# Shaping a minibinder for an ILEI/PANDER domain

The surface this binder covers, on an ILEI/PANDER domain-containing protein, combines an exposed strand edge, neighbouring loops and a leucine-rich helix. The binder, 63 residues forming three strands and a helix, pairs its first strand with that edge through backbone hydrogen bonds. All structures and outcomes here are computed predictions, and none is an experimental measurement.

Target sequence: MPTKITNICQKCGSDQVVFTSDPHQTYIFVKIQTSESQEYSISVNGVKFPLKEVGLLAIVIDACVGKVTKETFFPEEKIKLIENYIKTGIPQRSLVVLTSRGNITNLNISQALMTLGIAKPPNLHNAEHIRFLGFRGNFKPSWVKLFKGLPAEQDSDVIEKYIPLQLEEYGCARVNTSKRKDLELLKQALRMP

Starting binder: MTEIYLRIILEKNPDHVDIYIDIRASNGERIQIYFKVHQSFEEAAKKAEKLFEKLMEILKKLQ

Folding the sequences together gives this model.
Amino acid sequence: MPTKITNICQKCGSDQVVFTSDPHQTYIFVKIQTSESQEYSISVNGVKFPLKEVGLLAIVIDACVGKVTKETFFPEEKIKLIENYIKTGIPQRSLVVLTSRGNITNLNISQALMTLGIAKPPNLHNAEHIRFLGFRGNFKPSWVKLFKGLPAEQDSDVIEKYIPLQLEEYGCARVNTSKRKDLELLKQALRMP
Amino acid sequence: MTEIYLRIILEKNPDHVDIYIDIRASNGERIQIYFKVHQSFEEAAKKAEKLFEKLMEILKKLQ
């Protein structure tokens, strides 16, 4: 039957739609929770990483496998270490999720965030929450996004995002080179709707 | 038996919609396509749903 569409996600998050025939996970689900319930956390595919103190939580995820490879918390007294961690401590082909809790003074990471796919250095203020989805690699994915602002002015306490795994531009996939004429024709047709 | 999987992801932006199309075979072969369209998110999603259905029909014939 050509109409088996059991795994289509018609609406996944506020700004994404996913259609998929893959019965296995082909994306990771990231949730950043702030403020309202006194629960600050990052969740990756339902696994919760709480942020219980003032500071910044960083979650690193292998973009090819979809597994969390590193969880790092920076308390207020270690805020100066964050810039170097971002610049040097994150492997290639990693998804990076950052969230902050509390008023963090001297958070000087604007240039470091540019190494994670932001095109322009953001103007970060001490009292703003930071919620960030980034990528370590030569490619700048369109899903890279910074959500920043004063806690009282944010649109939502929750950011939910489905992030695709194994994009060719990530550099993960090792594709067999056998020719598939029908697949190449489909590729051309899809580029010229 | 080689299975073929299809995924289409749309992401809304202020002035365009990003579209990622991924066709993957169980033997590891892949075609991945990215492009932008300058349409409303709703219009793009409707077209993408129709495209997904058509591609699934075509890909099923290749199995």
């Amino acid at each position: 039957m050509p109409t088996k569409i059991t795994n289509i996600c018609q609406k996944c998050g506020s700004d994404q739609v996913v259609f998929t025939s893959d019965p296995h996970q082909t994306y990771i689900f990231v949730k950043i929770q702030t403020s309202e319930s006194q629960e600050y956390s990052i969740s990756v595919n339902g696994v919760k990483f709480p942020l219980k103190e003032v500071g910044l939580l960083a979650i690193v995820i292998d973009a090819c496998v979809g597994k969390v490879t590193k969880e790092t918390f920076f308390p207020e007294e270690k805020i100066k270490l964050i810039e170097n961690y971002i610049k040097t401590g994150i492997p290639q082909r990693s998804l990076v999720v950052l969230t902050s809790r509390g008023n963090i003074t001297n958070l000087n990471i604007s240039q470091a965030l540019m190494t994670l796919g932001i095109a322009k250095p953001p103007n970060l203020h001490n009292a703003e929450h930071i919620r960030f989805l980034g990528f370590r690699g030569n490619f700048k994915p369109s899903w890279v996004k910074l959500f920043k602002g004063l806690p009282a002015e944010q649109d939502s306490d929750v950011i939910e995002k489905y992030i695709p795994l194994q994009l060719e531009e990530y550099g993960c996939a090792r594709v067999n080179t056998s020719k598939r004429k029908d697949l190449e024709l489909l590729k051309q047709a899809l580029r010229m709707p | 038996m080689t299975e073929i999987y299809l995924r289409i992801i749309l992401e809304k932006n202020p002035d365009h919609v990003d579209i990622y199309i991924d066709i993957r075979a169980s033997n590891g072969e892949r075609i991945q396509i990215y492009f932008k369209v300058h349409q409303s998110f709703e219009e793009a999603a409707k077209k993408a749903e129709k495209l997904f259905e058509k591609l699934m029909e075509i890909l099923k014939k290749l199995q």

Every replacement is made in the binder. Each variant is built from and compared with the current lead, initially the starting design.

## 1. Tyr20, Ile21 and Glu53

Q: Tyr20, on the second strand, hydrogen-bonds to target Ser142 and rests against Leu167, while neighbouring binder Ile21 and helical Glu53 have no lasting contacts. What is the effect of Tyr20 to Arg, Ile21 to Met and Glu53 to Tyr?

A: Neutral: predicted binding is essentially unaltered, and the lead stays. Arg20 only grazes the old partners, Met21 makes no steady contact, and Tyr53 meets target Pro2 and Ile5. Gains and losses may cancel.

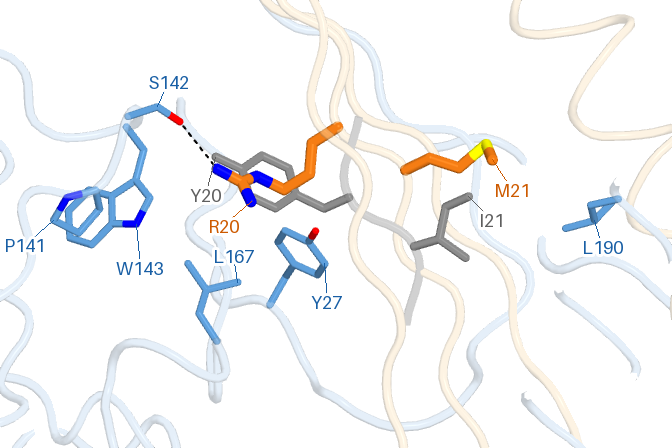
Tyr20 to Arg and Ile21 to Met, with old side chains gray, new ones orange, and target residues including Ser142 and Leu167 blue. The close-ups each come from a single predicted structure, whose polar contacts are dashed; the discussion ignores those that don't recur across predictions.

## 2. Leu10, Ala45 and Glu49

Q: First-strand Leu10 pairs with the backbone of target Val17. Both Leu10 and helical Glu49 lean on target Phe19, which binder Ala45 grazes. Do Leu10 to Asp, Ala45 to Leu and Glu49 to Lys help, hurt or change nothing?

A: They hurt predicted binding, and no reliable bound arrangement emerges. A charge at position 10 may sit badly beside the target's aromatic ring, but no single replacement can be blamed.

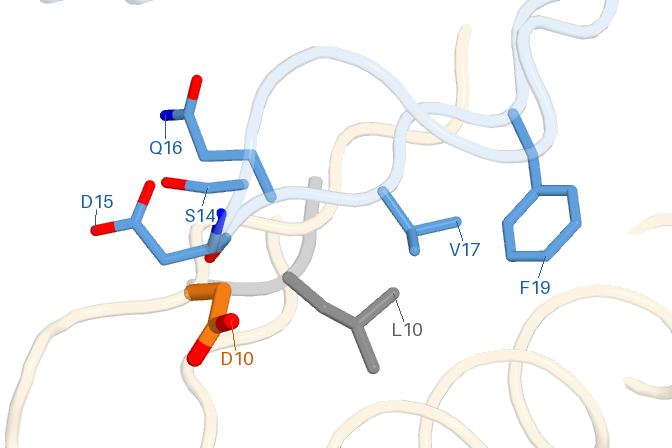
Leu10 to Asp, overlaid on the earlier pose near target Val17 and Phe19.

## 3. Arg7

Q: First-strand Arg7 lies against target Thr20 and hydrogen-bonds to Thr26. Would Arg7 to Thr make a poorer binder?

A: No, a far better one is predicted, and it becomes the current lead. Thr7 hydrogen-bonds to target Thr20 and touches Tyr27, which binder Ile9 now also reaches. A short hydroxyl-bearing side chain probably fits along the paired strands more easily than a long, charged one.

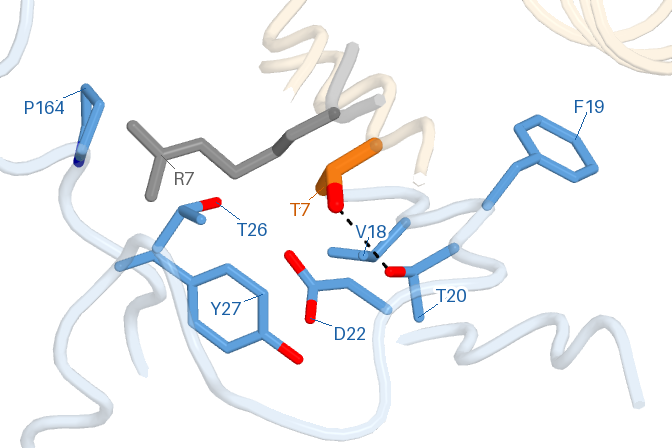
Arg7 to Thr beside target Thr20, Thr26 and Tyr27.

## 4. Glu11

Q: First-strand Glu11 touches target Gln16 and forms salt bridges with Lys145 and Lys161. How does Glu11 to Asp affect binding?

A: Favourably: predicted binding improves greatly, and the replacement is carried forward. Asp11 keeps target Gln16 and Lys161 but loses Lys145. The shorter side chain may fit more comfortably, though the contacts alone do not explain the gain.

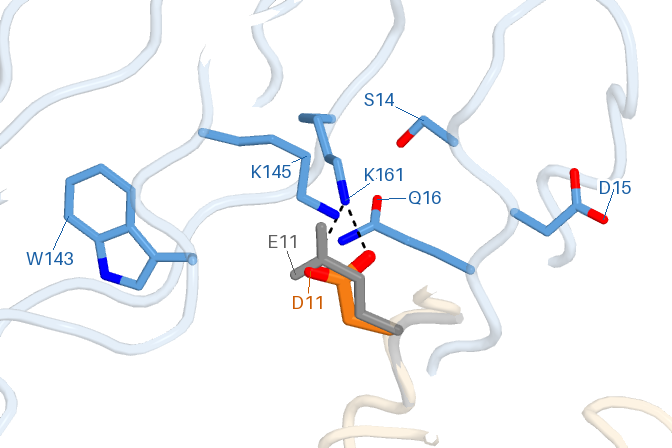
Glu11 to Asp beside target Gln16, Lys145 and Lys161.

## 5. Glu49

Q: In the current lead, helical Glu49 forms a salt bridge with target Lys4 and rests on Phe19. Is Glu49 to Trp helpful, harmful or neutral?

A: Harmful, in the prediction. Trp49 retains target Phe19 but loses the salt bridge, and binder Phe52 leaves target Pro2. A larger nonpolar surface apparently cannot replace the charge pair.

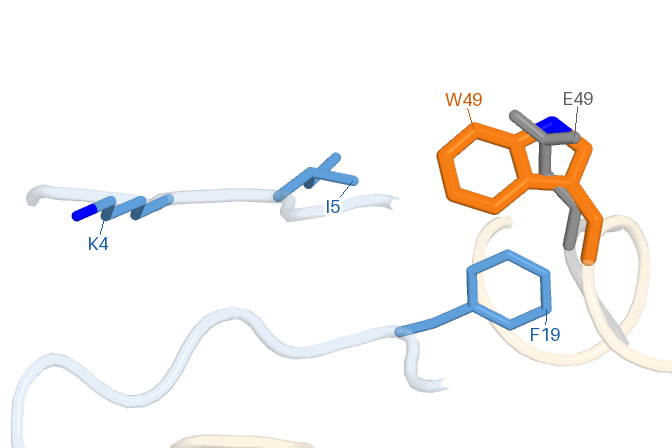
Glu49 to Trp near target Lys4 and Phe19.

## 6. Glu49 again

Q: Suppose the same partner of target Lys4 and Phe19 undergoes Glu49 to Arg. Would binding be poorer?

A: Yes, poorer binding is expected. Arg49 still touches target Phe19 but cannot form a salt bridge with Lys4, and binder Lys12 loses its bridge to target Asp15. Both single replacements suggest that negative charge matters at position 49.

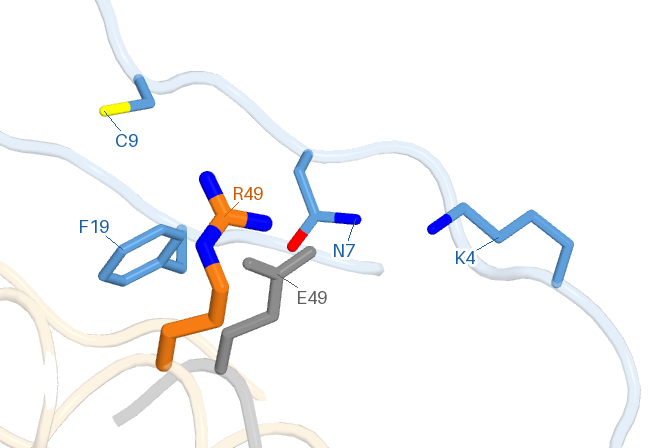
Glu49 to Arg near target Lys4 and Phe19.

## 7. Glu29

Q: Third-strand Glu29 sits against target Ser178. What does Glu29 to Lys do?

A: The effect is unfavourable: modelled binding suffers greatly. Lys29 finds no stable partner, binder Arg30 loses its backbone bond to target Asn176, and binder Ile31 and Ile33 leave target Lys187. Repulsion from nearby target Lys179 and Arg180 is a plausible cause.

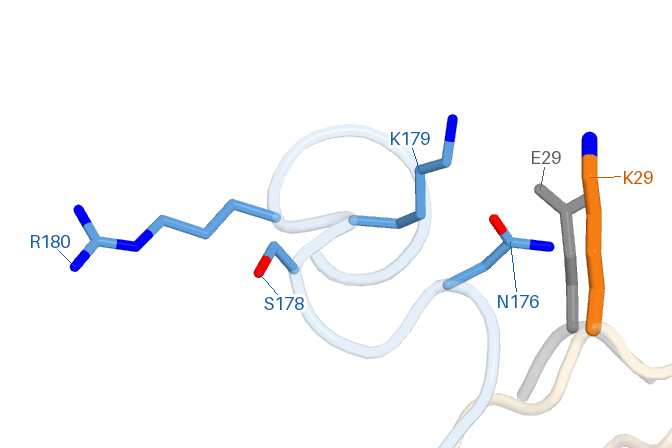
Glu29 to Lys near target Ser178, Lys179 and Arg180.

## 8. Arg30

Q: Third-strand Arg30 hydrogen-bonds to target Gln166 and pairs its backbone with Asn176 and Ser178. Does Arg30 to Asn help, hurt or do neither?

A: It hurts computed binding. Asn30 keeps target Gln166 but loses the backbone pairing, and binder Arg24 loses its salt bridge to target Asp22. Since asparagine has the same backbone groups, the side chain may influence how the strand sits.

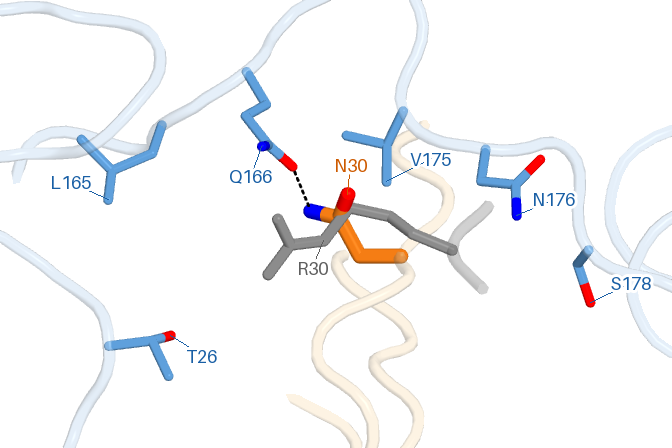
Arg30 to Asn near target Gln166, Asn176 and Ser178.

## 9. Binder Asp22

Q: The binder's Asp22, on the second strand, just brushes target Thr26. Would Asp22 to Asn give a poorer binder?

A: Yes, a poorer one is predicted. Asn22 settles against target Thr26, but binder Arg30 loses target Asn176, and binder Leu62 loses target Arg180 and Asp182. The local contact does not explain these distant losses.

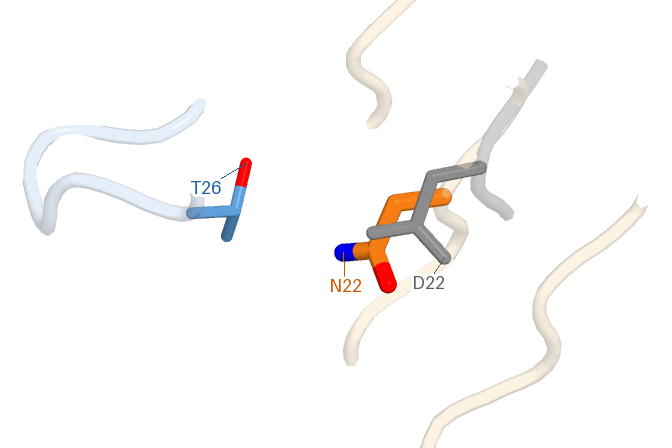
Binder Asp22 to Asn beside target Thr26.

## 10. Leu59

Q: Leu59, late in the helix, lightly touches target Leu183 and Leu186. What is the effect of Leu59 to Pro?

A: Neutral: modelled binding hardly changes, so the lead stays. Pro59 has no lasting target contact, while contacts elsewhere come and go. Proline usually disrupts helices but may cost little this near the end.

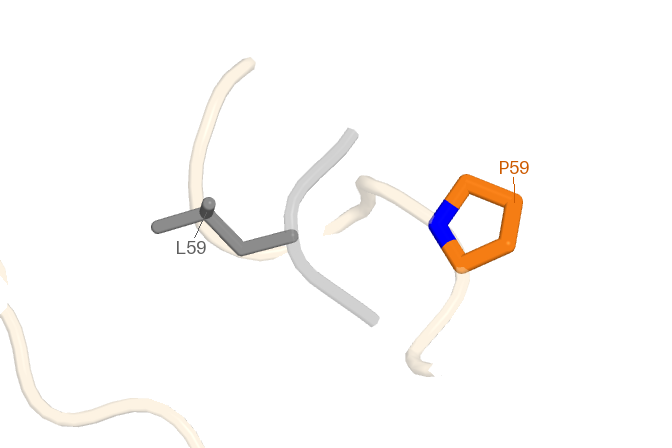
Leu59 to Pro, with the old binder overlaid on the new pose and no target residue close enough to show.

## 11. Tyr5, Asn13 and Ala25

Q: First-strand Tyr5 covers target Ser21, Asp22 and Pro23. Binder loop residue Asn13 hydrogen-bonds to target Lys145, and second-strand Ala25 has no steady partner. How would you rate Tyr5 to Phe, Asn13 to Gly and Ala25 to Tyr together?

A: They help predicted binding, and all three enter the current lead. Phe5 keeps target Asp22 and Pro23, Gly13 skims target Ser142, and Tyr25 lies against target Lys179 while hydrogen-bonding to Asp182. Binder Asp11 also gains bonds to target Gln16 and Trp143. The tyrosine's reach or a more flexible loop could contribute, but their effects cannot be separated.

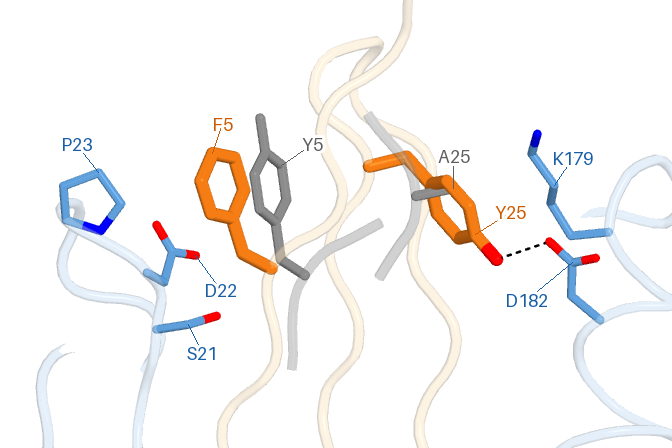
Tyr5 to Phe and Ala25 to Tyr with target Asp22, Pro23, Lys179 and Asp182.

## 12. Asp11, Lys12 and Tyr34

Q: On the first strand, Asp11 bonds to target Gln16, Trp143 and Lys161, and binder Lys12 pairs with the backbone of target Asp15. Third-strand Tyr34 touches target Phe139 and Glu169. Would Asp11 to Gly, Lys12 to Gln and Tyr34 to Leu weaken binding?

A: No, it is predicted to be about as good, and the lead stays. Gly11 gives up the aspartate's bonds, whereas Gln12 and Leu34 preserve their predecessors' contacts. Avoiding a long side chain at position 11 may matter more than charge, although the accompanying replacements cloud that inference.

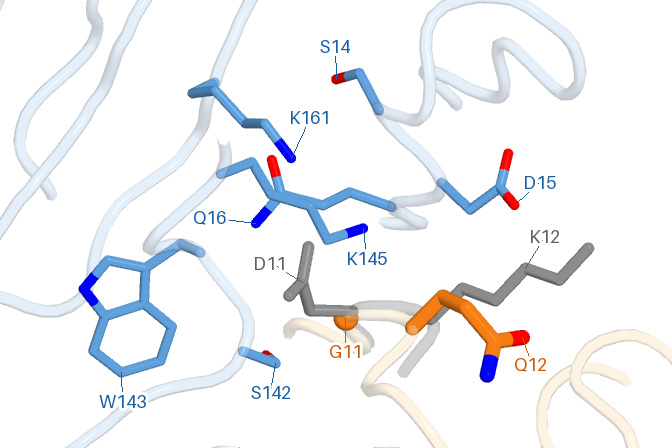
Asp11 to Gly and Lys12 to Gln near target Asp15, Gln16, Trp143 and Lys161.

## 13. Asp18

Q: Second-strand Asp18 hydrogen-bonds to the backbone and side chain of target Ser142. How does Asp18 to Glu affect binding?

A: Computed binding is much the same, so Asp18 stays. Glu18 keeps those bonds and reaches target Pro141, while binder Asp11 loses its bridge to target Lys161. This target loop seems to accept either acid.

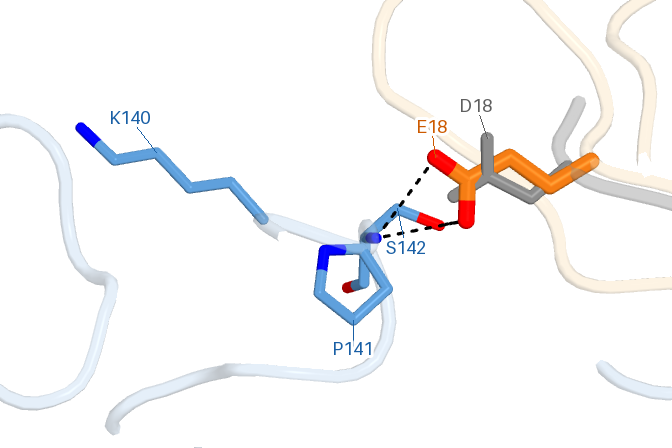
Asp18 to Glu beside target Pro141 and Ser142.

## 14. Lys54

Q: Helical Lys54 hydrogen-bonds to the backbone of target Ala189. Is Lys54 to Arg helpful, harmful or neutral?

A: Neutral in the prediction, and it is not kept. Arg54 merely brushes target Ala189, suggesting that the original bond contributes little.

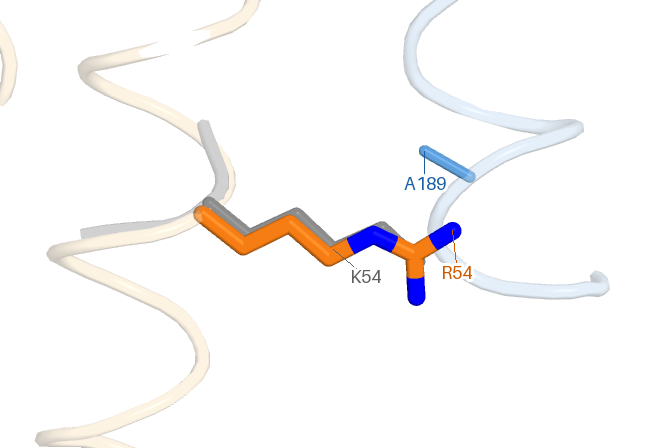
Lys54 to Arg beside target Ala189.

## 15. Leu62

Q: Leu62, at the helix tip, rests on target Asp182 and Leu185. Would Leu62 to Pro make a poorer binder?

A: No, a comparable one is expected, and the lead is unchanged. Pro62 loses these contacts, while binder Ile21 and Ile33 gain contact with target Leu186. That repacking may compensate.

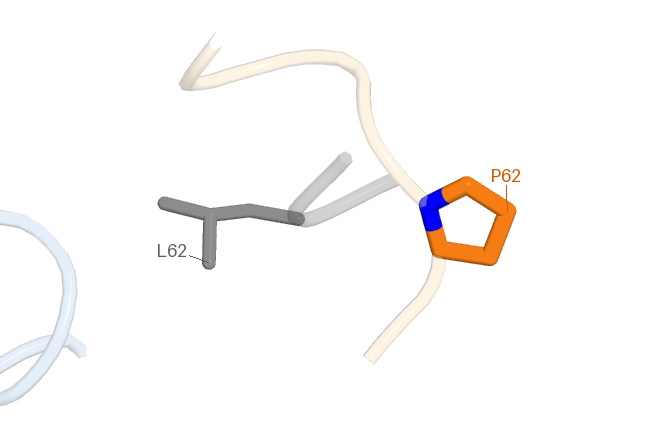
Leu62 to Pro, with the old binder overlaid on the new pose and no target residue near enough to draw.

## 16. Ile4

Q: Ile4, early in the first strand, has no steady target contact. What is the effect of Ile4 to Met?

A: Neutral: predicted binding barely moves, and Ile4 stays. Met4 only skims target Ser21 and Asp182, probably too lightly to matter.

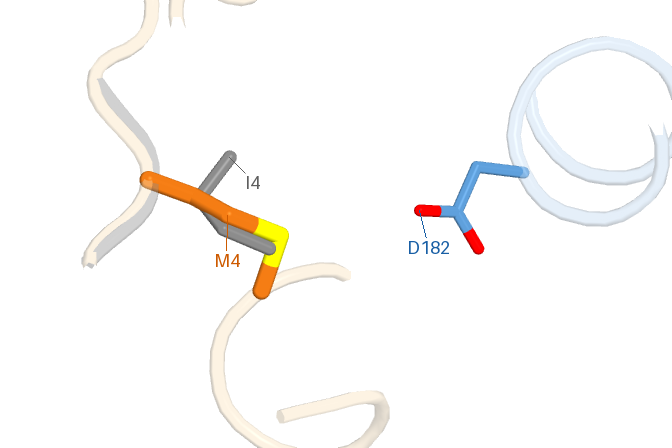
Ile4 to Met near target Asp182.

## 17. Thr7

Q: First-strand Thr7 now hydrogen-bonds to target Thr20 and Thr26 and rests against Thr20. Does Thr7 to Ser help, hurt or do neither?

A: Neither, by prediction, so Thr7 stays. Ser7 retains the contacts with target Thr20 but loses Thr26. A small side chain with a hydroxyl appears sufficient.

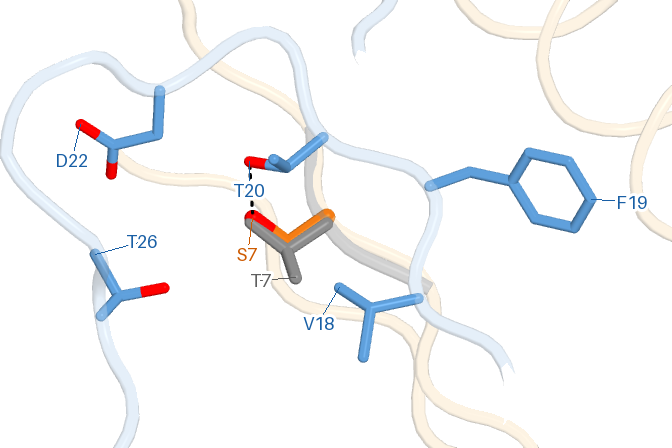
Thr7 to Ser beside target Thr20 and Thr26.

## What this target wants

The best design, predicted to bind far better than the start, carries Arg7 to Thr, Glu11 to Asp, Tyr5 to Phe, Asn13 to Gly and Ala25 to Tyr.

Final binder: MTEIFLTIILDKGPDHVDIYIDIRYSNGERIQIYFKVHQSFEEAAKKAEKLFEKLMEILKKLQ

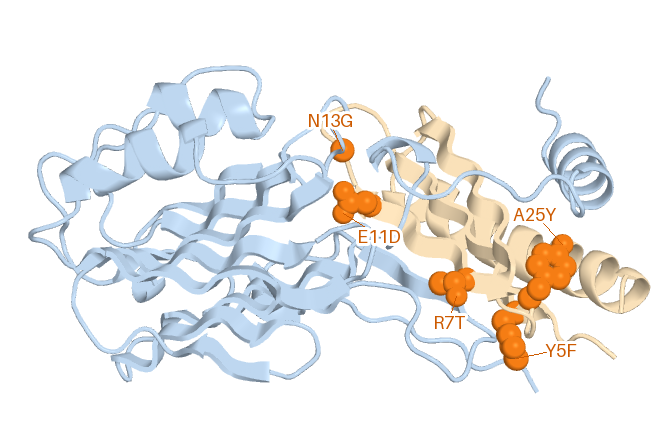
The final complex, with the target pale blue, the binder pale orange, and side chains that differ from the start as orange spheres.

The predictions favour a strand whose positions 6, 8, 10 and 12 pair with the backbone of target Ser21, Phe19, Val17 and Asp15. Binder Phe41 and Phe52 cover that edge, while nonpolar binder residues such as Ile21, Ile23, Ile33 and Phe35 meet the target's leucine-rich helix.

The clearest predicted gains come from short side chains on the pairing strand: Thr at 7, where Ser does about as well, and Asp rather than Glu at 11. The predictions also favour keeping binder Glu29 near target Lys179, binder Glu49 near target Lys4, and the binder's Asp22 and Arg30. Phe5, Gly13 and Tyr25 are supported only as a group, while positions 4, 18, 54, 59 and 62 tolerate the replacements tried.

The predictions argue against Arg at 7, Lys at 29, Trp or Arg at 49, Asn at 22 or 30 and, less certainly, a charge at 10.